A binder for the DUF2141 domain-containing protein from Roseobacteraceae had to meet a surface of mixed character. Aromatic and aliphatic side chains lay among aspartates and exposed backbone groups, many of them in loops. The problem was to cover the nonpolar patches without leaving their polar neighbours short of partners.

The target sequence was: MNKLFALTLFGAVLPLGALAEGVTLTVEGLRNDRGEVLVAVFDQAEAFDRLDFDKVVDFAEIPAHMGQVVHQFRALTSGPYAIFLFHDENSDQDLNFEGTTLLEGLGASGAANSGDDPDFSAASFPSGPVRIKVHYEE

The starting design, a 69-residue minibinder, was: PKKLIRRIKEMLAEILEEIEEAGLEEPPEAVLERIYRILLRYGPDNPVFASAYRQAVEAYLRLRAAAAQ

Modelled complex:
């Protein structure tokens, strides 16, 4: 019955992101708690550059919380990867426009500023941690 | 990917101009045909263009329905 004591000790080990294989995504700058962050992960340049969501290597719907959220893609151990994401506030799984105004916040790996538009090469990163800031037009 | 978003906004601007020029007096079928031809020039095979196009068409049809009441 000493296995229960040993399991308790192993259960106290911190489940840190440093133990996680794959990509650990931190999404920053979320403006509210509405809807989800839809995350598309690409390992093909043409697919990323065209936003061909039929050709992603992984995808996630992450509940949105004001400030930031974290998600782990444990299977993404090879890289390089590029990520595009948006804050789907109305949960319709689509980019919404009113007139010519984009209604959702966007983010991409390699895009530090709202005007940045990296291609796959500039957006790509190896497996591991990545931080992406969401930017909104209105 | 921002280049793609900019191209989508360009398509939407053209669609909105067609709707504004046609007004509510022109039959909607004729307007919709011209708007569809705009989509064809931008990229009907890319789902993001097609989605933005559908949203604009739906907004136009809602406008027509509201004006008819």
């Amino acid at each position: 019955m000493n296995k229960l004591f040993a399991l308790t000790l192993f259960g106290a080990v911190l489940p840190l992101g440093a133990l996680a294989e794959g990509v650990t995504l931190t999404v920053e700058g979320l403006r509210n708690d509405r809807g989800e962050v839809l995350v598309a992960v690409f390992d093909q340049a043409e697919a990323f550059d065209r936003l061909d969501f039929d050709k992603v290597v992984d995808f996630a719907e992450i509940p949105a919380h004001m400030g930031q959220v974290v998600h782990q893609f444990r299977a993404l151990t090879s890289g390089p990867y590029a990520i595009f994401l948006f804050h789907d506030e109305n949960s319709d799984q689509d980019l919404n426009f009113e007139g010519t105004t984009l209604l959702e916040g966007l983010g991409a790996s390699g895009a530090a500023n709202s005007g940045d538009d990296p291609d796959f090469s500039a957006a790509s990163f190896p497996s591991g941690p990545v931080r992406i800031k969401v930017h909104y037009e209105e | 990917p921002k280049k793609l978003i900019r191209r989508i906004k360009e398509m939407l601007a053209e669609i909105l101009e067609e709707i504004e020029e046609a007004g509510l007096e022109e039959p909607p079928e004729a307007v919709l045909e011209r708007i569809y031809r705009i989509l064809l020039r931008y990229g009907p095979d890319n789902p993001v263009f097609a989605s933005a196009y559908r949203q604009a068409v739906e907004a136009y049809l809602r406008l027509r329905a509201a004006a008819a009441q």

All structures and changes in binding were computed, and none was measured in the laboratory. The binder engaged the site through its N-terminus, its first and third helices, and the loop preceding the third. Each variant was made from, and compared with, the best design up to that point, called the parent.

The first variant had phenylalanine in place of Pro1, which rested against the target's Phe48, Leu51 and Phe84. The mutation was predicted to weaken binding. No reliable bound arrangement emerged, leaving only the inference that a compact ring suited this nonpolar patch better than a projecting aromatic group.

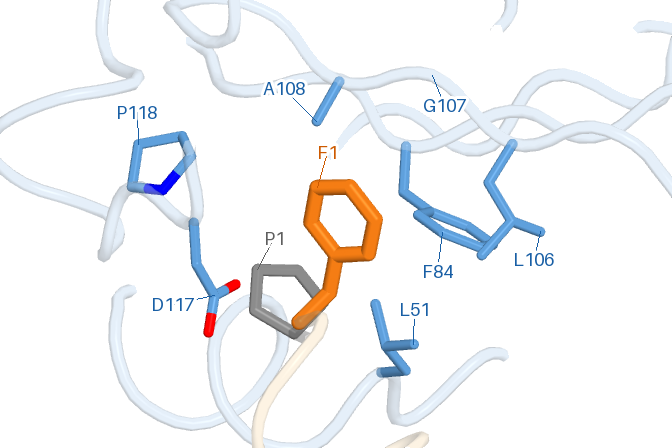
Phenylalanine (orange) in place of Pro1 (gray), with target residues in blue, including Leu51, Phe84 and Leu106. Throughout, dashed lines are the polar contacts of just the one model drawn; the discussion ignores those that don't recur across predictions.

Next came lysine in place of Glu21, a first-helix residue with no consistent partner on the target. The modelled interface was about as good as before, and the parent was kept. Lysine found no partner either, although the binder's Ile5 now touched the target's Leu106. The charge reversal probably lay too far from the site to matter.

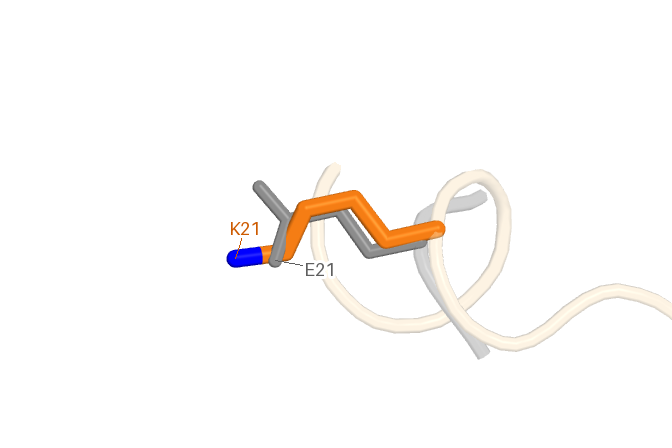
Lysine in place of Glu21, with no target residue near enough to be drawn.

Another variant put methionine in place of Leu12, which lay against the target's Phe97 from the first helix. It underperformed in silico. The complex could not be modelled with confidence, but methionine's flexible, unbranched chain may have fitted the ring less well than leucine did.

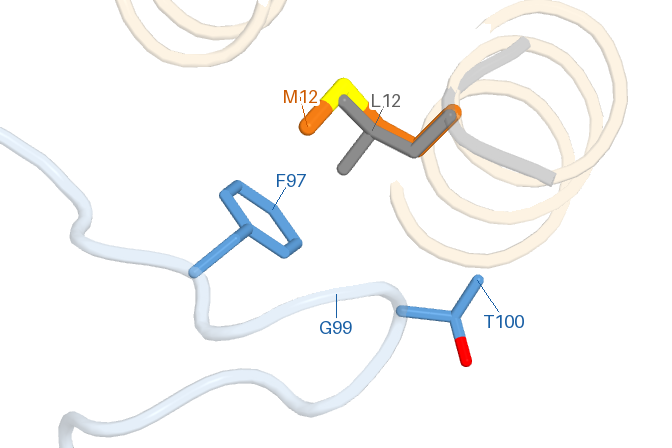
Methionine in place of Leu12, near the target's Phe97, Gly99 and Thr100.

Phenylalanine in place of Leu12 altered the same contact with the target's Phe97. This brought a large predicted loss, with no dependable placement of the binder. Aromatic rings can associate favorably, but this position may have lacked the space or orientation for it.

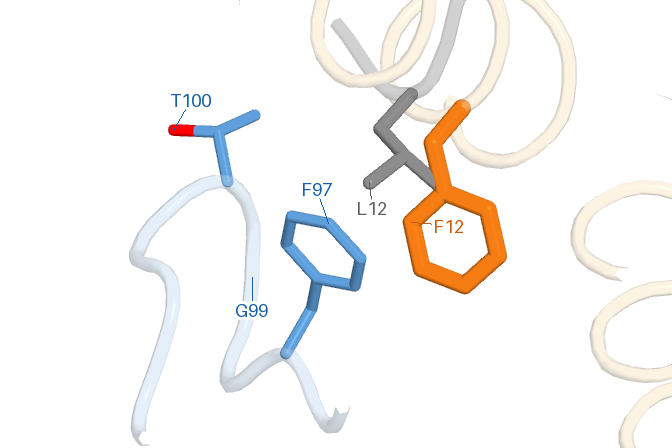
Phenylalanine in place of Leu12, beside the target's Phe97, Gly99 and Thr100.

One variant combined valine in place of Leu4, glutamate in place of Leu16 and leucine in place of Asn46. On the target, Leu4 had touched Arg50 and Leu51, Leu16 had touched Gly99, and the loop residue Asn46 had hydrogen-bonded to the Arg50 backbone. The combination was predicted to strengthen binding and became the parent.

Val4 and Glu16 kept their predecessors' partners, while Leu46 exchanged the hydrogen bond for contact with the target's Asp52. The binder's Pro1, Ile5 and Lys9 also gained contacts with the target's Asp117, Leu106 and Thr100, respectively. The first helix may have settled more closely, though no single mutation could be credited.

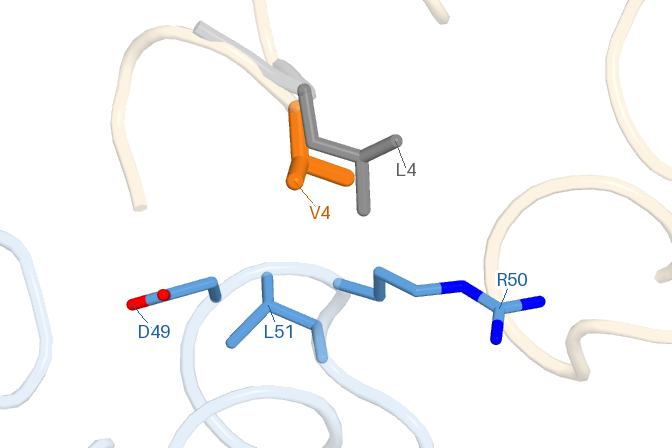
Valine in place of Leu4, near the target's Asp49, Arg50 and Leu51.

The next mutation was histidine in place of Lys3, a first-helix residue that hydrogen-bonded to the target's Asp117 through its backbone alone. The modelled interface improved, and His3 was carried forward. It kept the backbone bond, lay against Asp117 and added side-chain hydrogen bonds to that residue and to the backbone of the target's Asp49. Bridging these parts of the target with an imidazole ring plausibly outweighed the loss of the binder's Pro1 contact with Asp117.

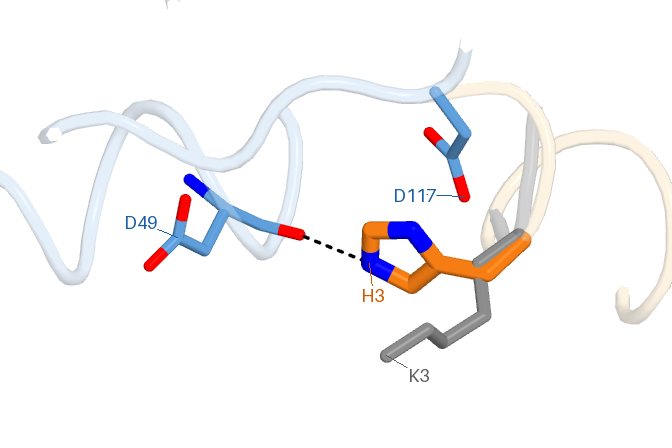
Histidine in place of Lys3, with the target's Asp49 and Asp117.

Phenylalanine in place of Leu12 was then tested in this parent, where leucine still met the target's Phe97. The interface deteriorated sharply in the model. The new ring did touch Phe97, but the binder's Leu46, Pro47 and Val48 lost their respective contacts with the target's Asp52, Asp54 and Phe53. The extra bulk may have tilted the binder, lifting another part of it away.

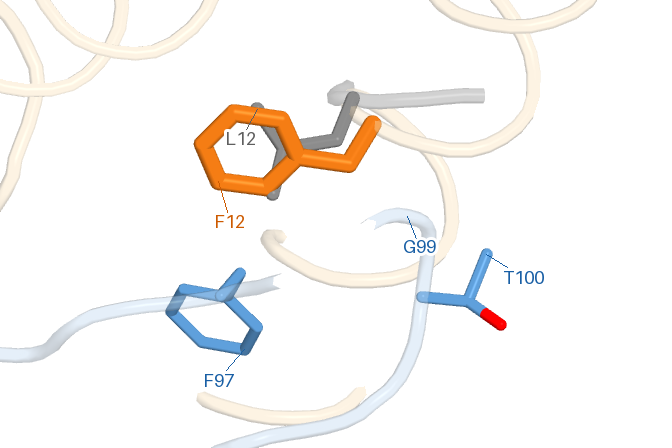
Phenylalanine in place of Leu12, shown with the target's Phe97, Gly99 and Thr100.

A further variant carried valine in place of His3, proline in place of Lys9 and valine in place of Leu46. His3 had bridged the target's Asp49 and Asp117, and Leu46 had touched its Arg50 and Asp52. Lys9 had met the target's Phe97 and Thr100 and formed a salt bridge with its Glu137. The variant underperformed badly in silico, and its bound position was uncertain. Valine could not supply histidine's side-chain hydrogen bonds, and proline removed a charge while probably distorting the first helix, but their shares could not be separated.

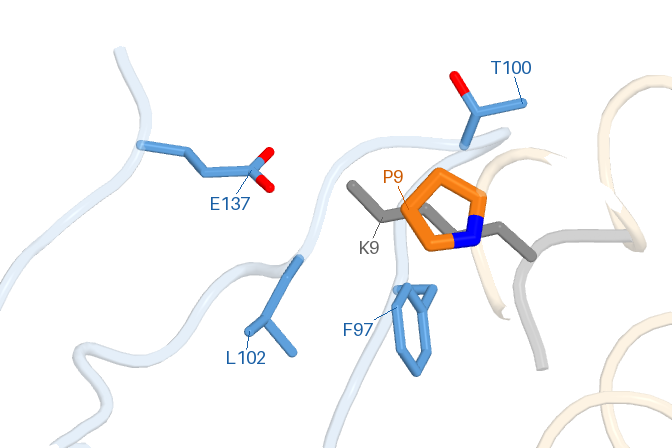
Proline in place of Lys9, near the target's Phe97, Thr100, Leu102 and Glu137.

Asparagine in place of Ala13, glutamine in place of Glu16 and valine in place of Gln55 were introduced together. Ala13 had grazed the target's Thr100, and Glu16 had touched its Gly99. From the third helix, Gln55 had hydrogen-bonded to the target's Asn96 and Leu95 backbone. Binding was predicted to weaken greatly, and no trustworthy complex resulted. Removing the Gln55 amide was one plausible cause, though the other mutations could have contributed.

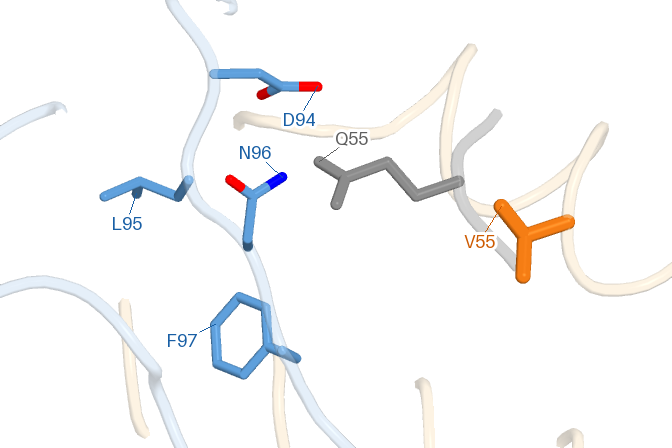
Valine in place of Gln55, beside the target's Asp94, Leu95, Asn96 and Phe97.

Serine in place of Gln55, on its own, changed the side chain bonded to the target's Leu95 and Asn96. The result was a predicted loss. Serine held no lasting contact, and the binder's Pro47 parted from the target's Asp54. Polarity alone seemed insufficient: the position apparently also needed glutamine's reach.

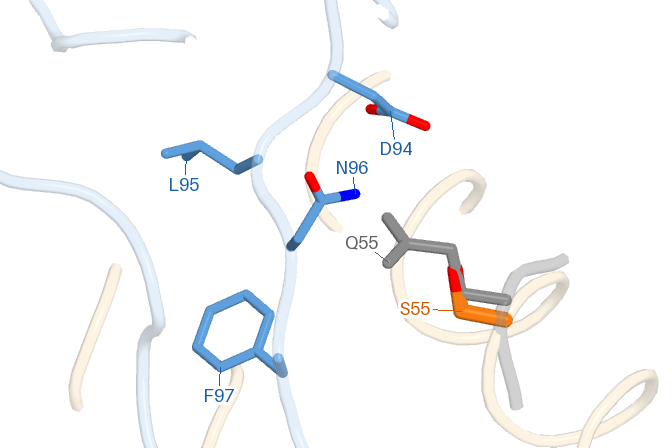
Serine in place of Gln55, beside the target's Asp94, Leu95, Asn96 and Phe97.

With alanine in place of Val4, a methyl group occupied the position facing the target's Arg50 and Leu51. The modelled interface deteriorated. Alanine kept both partners, and the binder's Ile5 also reached Leu51. However, His3 lost its bond to the target's Asp49 backbone, and a salt bridge between the binder's Arg54 and the target's Asp94 disappeared. Valine's bulk may have held the helix where these polar contacts could form.

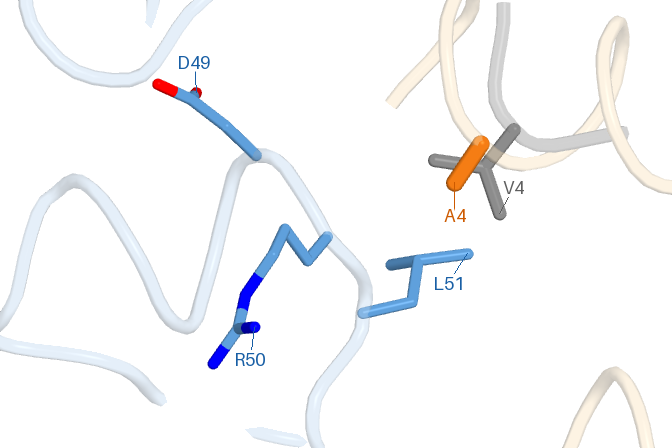
Alanine in place of Val4, near the target's Asp49, Arg50 and Leu51.

Tyrosine in place of Ala13 enlarged a residue that only brushed the target's Thr100. Predicted binding was essentially unchanged, so alanine stayed. Tyrosine made the same marginal contact, suggesting an edge position with room for a ring but little for it to grip.

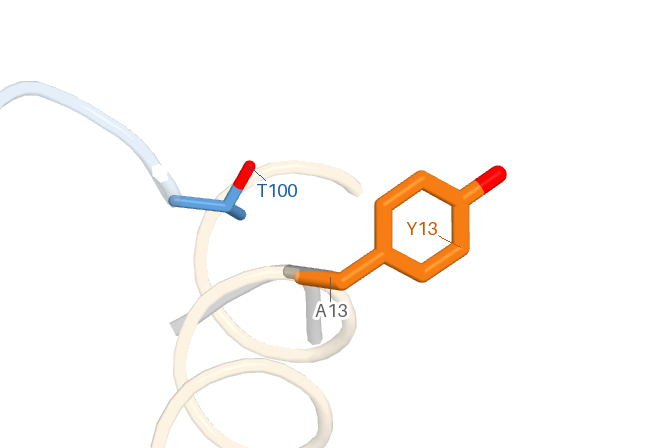
Tyrosine in place of Ala13, near the target's Thr100.

The following variant had serine in place of Leu46, the loop residue lying against the target's Arg50 and Asp52. It underperformed in silico. Serine only skimmed Arg50, and the binder's Lys9 lost contact with the target's Phe97. Even charged residues offer carbon surfaces, which leucine presumably covered better than a small hydroxyl-bearing side chain could.

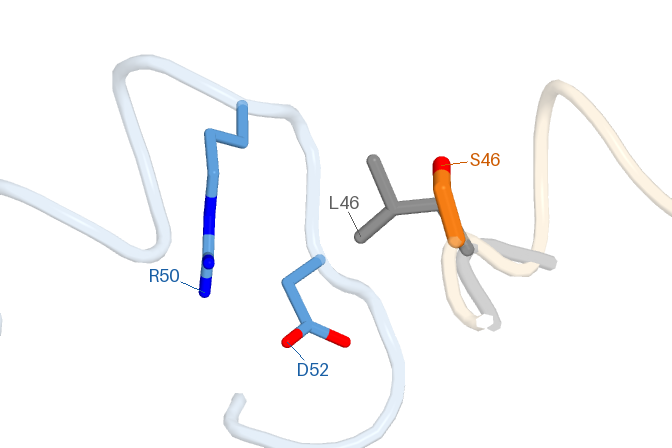
Serine in place of Leu46, with the target's Arg50 and Asp52.

In the third helix, isoleucine in place of Val48 added a methylene group to the side chain touching the target's Phe53. The variant outperformed the parent in silico and succeeded it. Ile48 still met Phe53, and the binder's Asp45 gained a salt bridge with the target's Arg50, although Lys9 lost contact with the target's Thr100. The longer side chain probably filled the space beside the ring more completely.

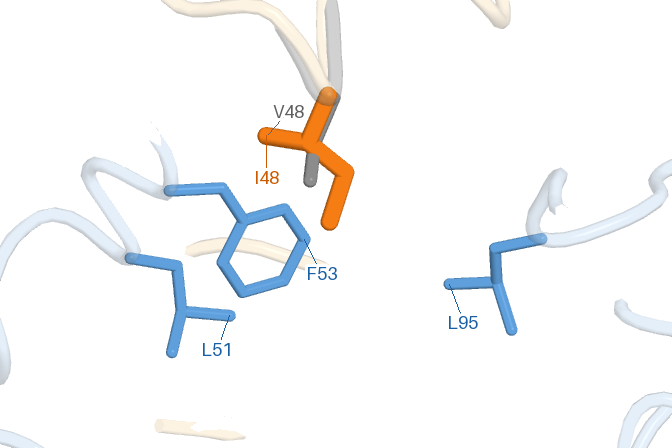
Isoleucine in place of Val48, near the target's Leu51, Phe53 and Leu95.

Alanine in place of Leu12 shortened the binder's side chain facing the target's Phe97. The predicted loss was large. Alanine no longer reached the ring and made only faint contact with the target's Gly99. Since methionine and phenylalanine had also fared poorly, the position appeared to need leucine's particular size and shape.

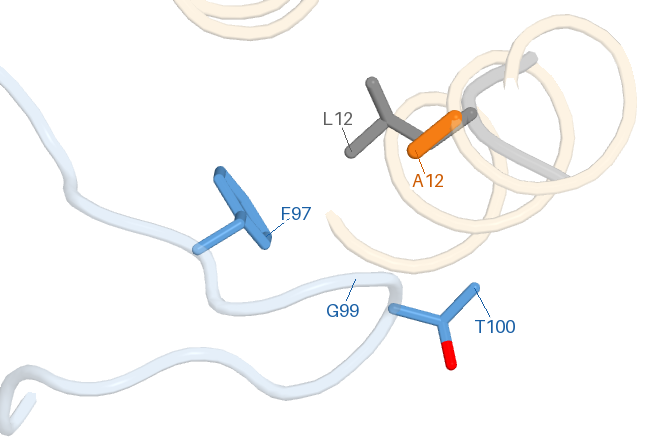
Alanine in place of Leu12, near the target's Phe97, Gly99 and Thr100.

Another combination comprised arginine in place of Lys2, phenylalanine in place of Leu46 and alanine in place of Arg54. Lys2 had hydrogen-bonded to the target's Ser114 backbone and, through its own backbone, to the target's Asp117, which it also lay against. Leu46 had met the target's Arg50 and Asp52, and Arg54 had brushed its Asp94. The modelled interface deteriorated severely.

Arg2 kept the hydrogen bonds and added packing with the target's Ser114 and Gly115, Phe46 kept leucine's partners, and Ala54 had no consistent partner. The salt bridge from the binder's Asp45 to the target's Arg50 vanished. These changes did not readily explain so large a decline or identify the mutation responsible.

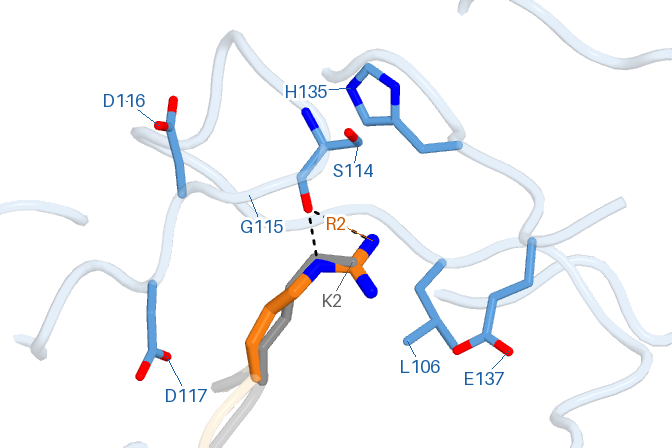
Arginine in place of Lys2, near target residues including Ser114, Gly115 and Asp117.

Phenylalanine in place of Pro1 was revisited in the current parent, where proline touched the target's Phe48, Leu51, Phe84 and Ala108. It was predicted to weaken binding. Phe1 lost Phe48 but kept the other partners, reached the target's Leu106, Ala111 and Pro118, and hydrogen-bonded through its backbone to the target's Asp117. The binder's Lys2 also gained contact with the target's Asp116. Broader contact thus brought no benefit, perhaps because proline's rigidity and fit against Phe48 mattered more.

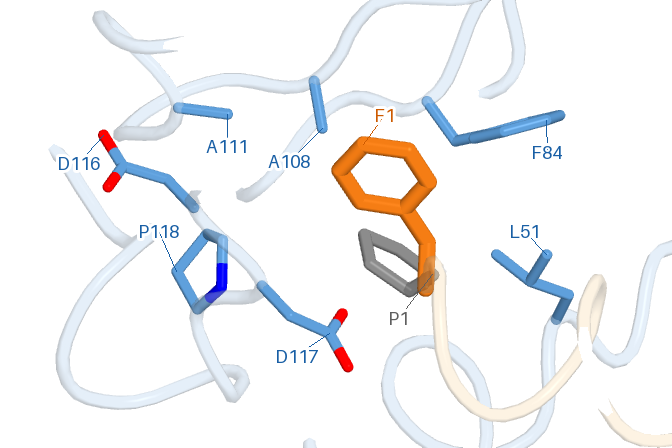
Phenylalanine in place of Pro1, among target residues including Leu51, Phe84, Ala108 and Pro118.

Valine in place of Leu46, now as a lone mutation, altered the loop's contact with the target's Arg50 and Asp52. This gave a predicted loss. Valine merely grazed the target's Arg50 and Leu51 and missed Asp52, suggesting that nonpolar character could not compensate for a shorter reach.

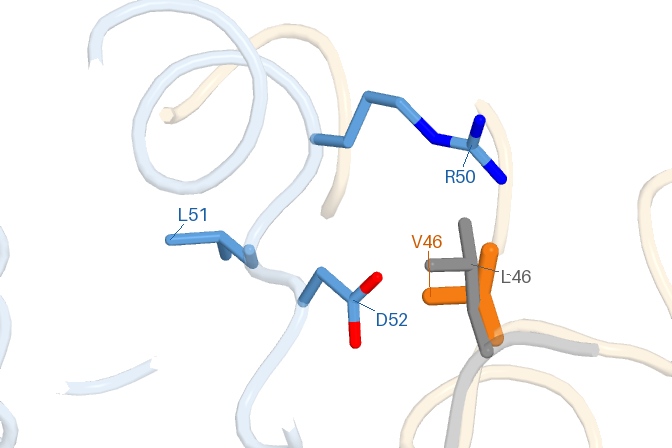
Valine in place of Leu46, with the target's Arg50, Leu51 and Asp52.

Threonine in place of Leu46 set a branched, polar side chain at the same position by the target's Arg50 and Asp52. It underperformed in silico. Threonine retained Asp52 but not Arg50. Like serine and valine, it seemed too short to span both.

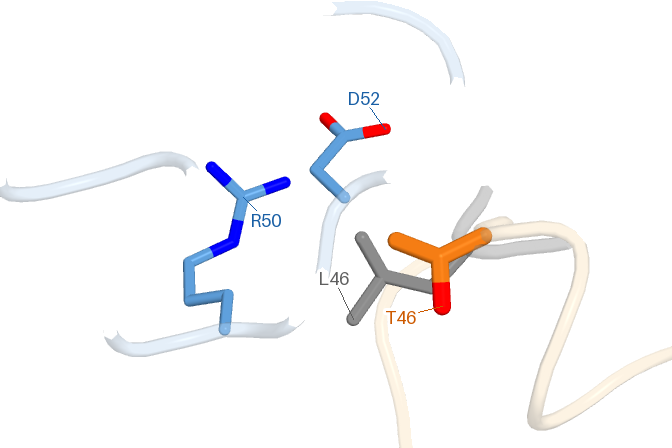
Threonine in place of Leu46, with the target's Arg50 and Asp52.

The best design overall was therefore the variant that introduced Ile48, which also carried His3, Val4, Glu16 and Leu46. It far outperformed the starting design in silico, and its interface was modelled with confidence.

Its sequence was: PKHVIRRIKEMLAEIEEEIEEAGLEEPPEAVLERIYRILLRYGPDLPIFASAYRQAVEAYLRLRAAAAQ

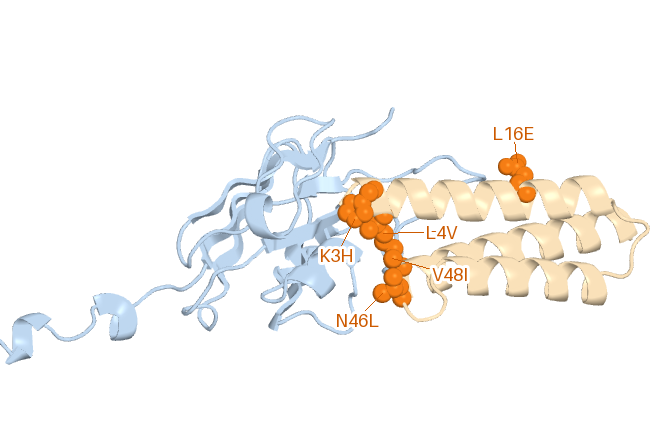
The final complex, with the target pale blue, the binder pale orange and the side chains that differ from the start as orange spheres.

The predictions favored closely fitted nonpolar side chains at this site. Leu12 against the target's Phe97 was especially sensitive, with smaller, more flexible and aromatic replacements all faring worse. Proline was preferred to phenylalanine at binder position 1, by the target's Phe48, Leu51 and Phe84. Valine was preferred to alanine at position 4, and isoleucine to valine at position 48, beside the target's Phe53. Position 46 favored leucine's reach across the target's Arg50 and Asp52.

Among polar groups, the predictions favored those able to reach their partners: His3 bridging the target's Asp49 and Asp117, and Gln55 meeting its Leu95–Phe97 loop. The binder's Lys2, Lys9, Asp45 and Ser51 also made polar contacts, though their individual worth was not isolated, while the mutations tried alone at positions 13 and 21 made little difference. The changes to avoid, on this computed evidence, were aromatic bulk at positions 1 and 12, shorter side chains at 4, 12, 46 and 55, and probably proline within the first helix.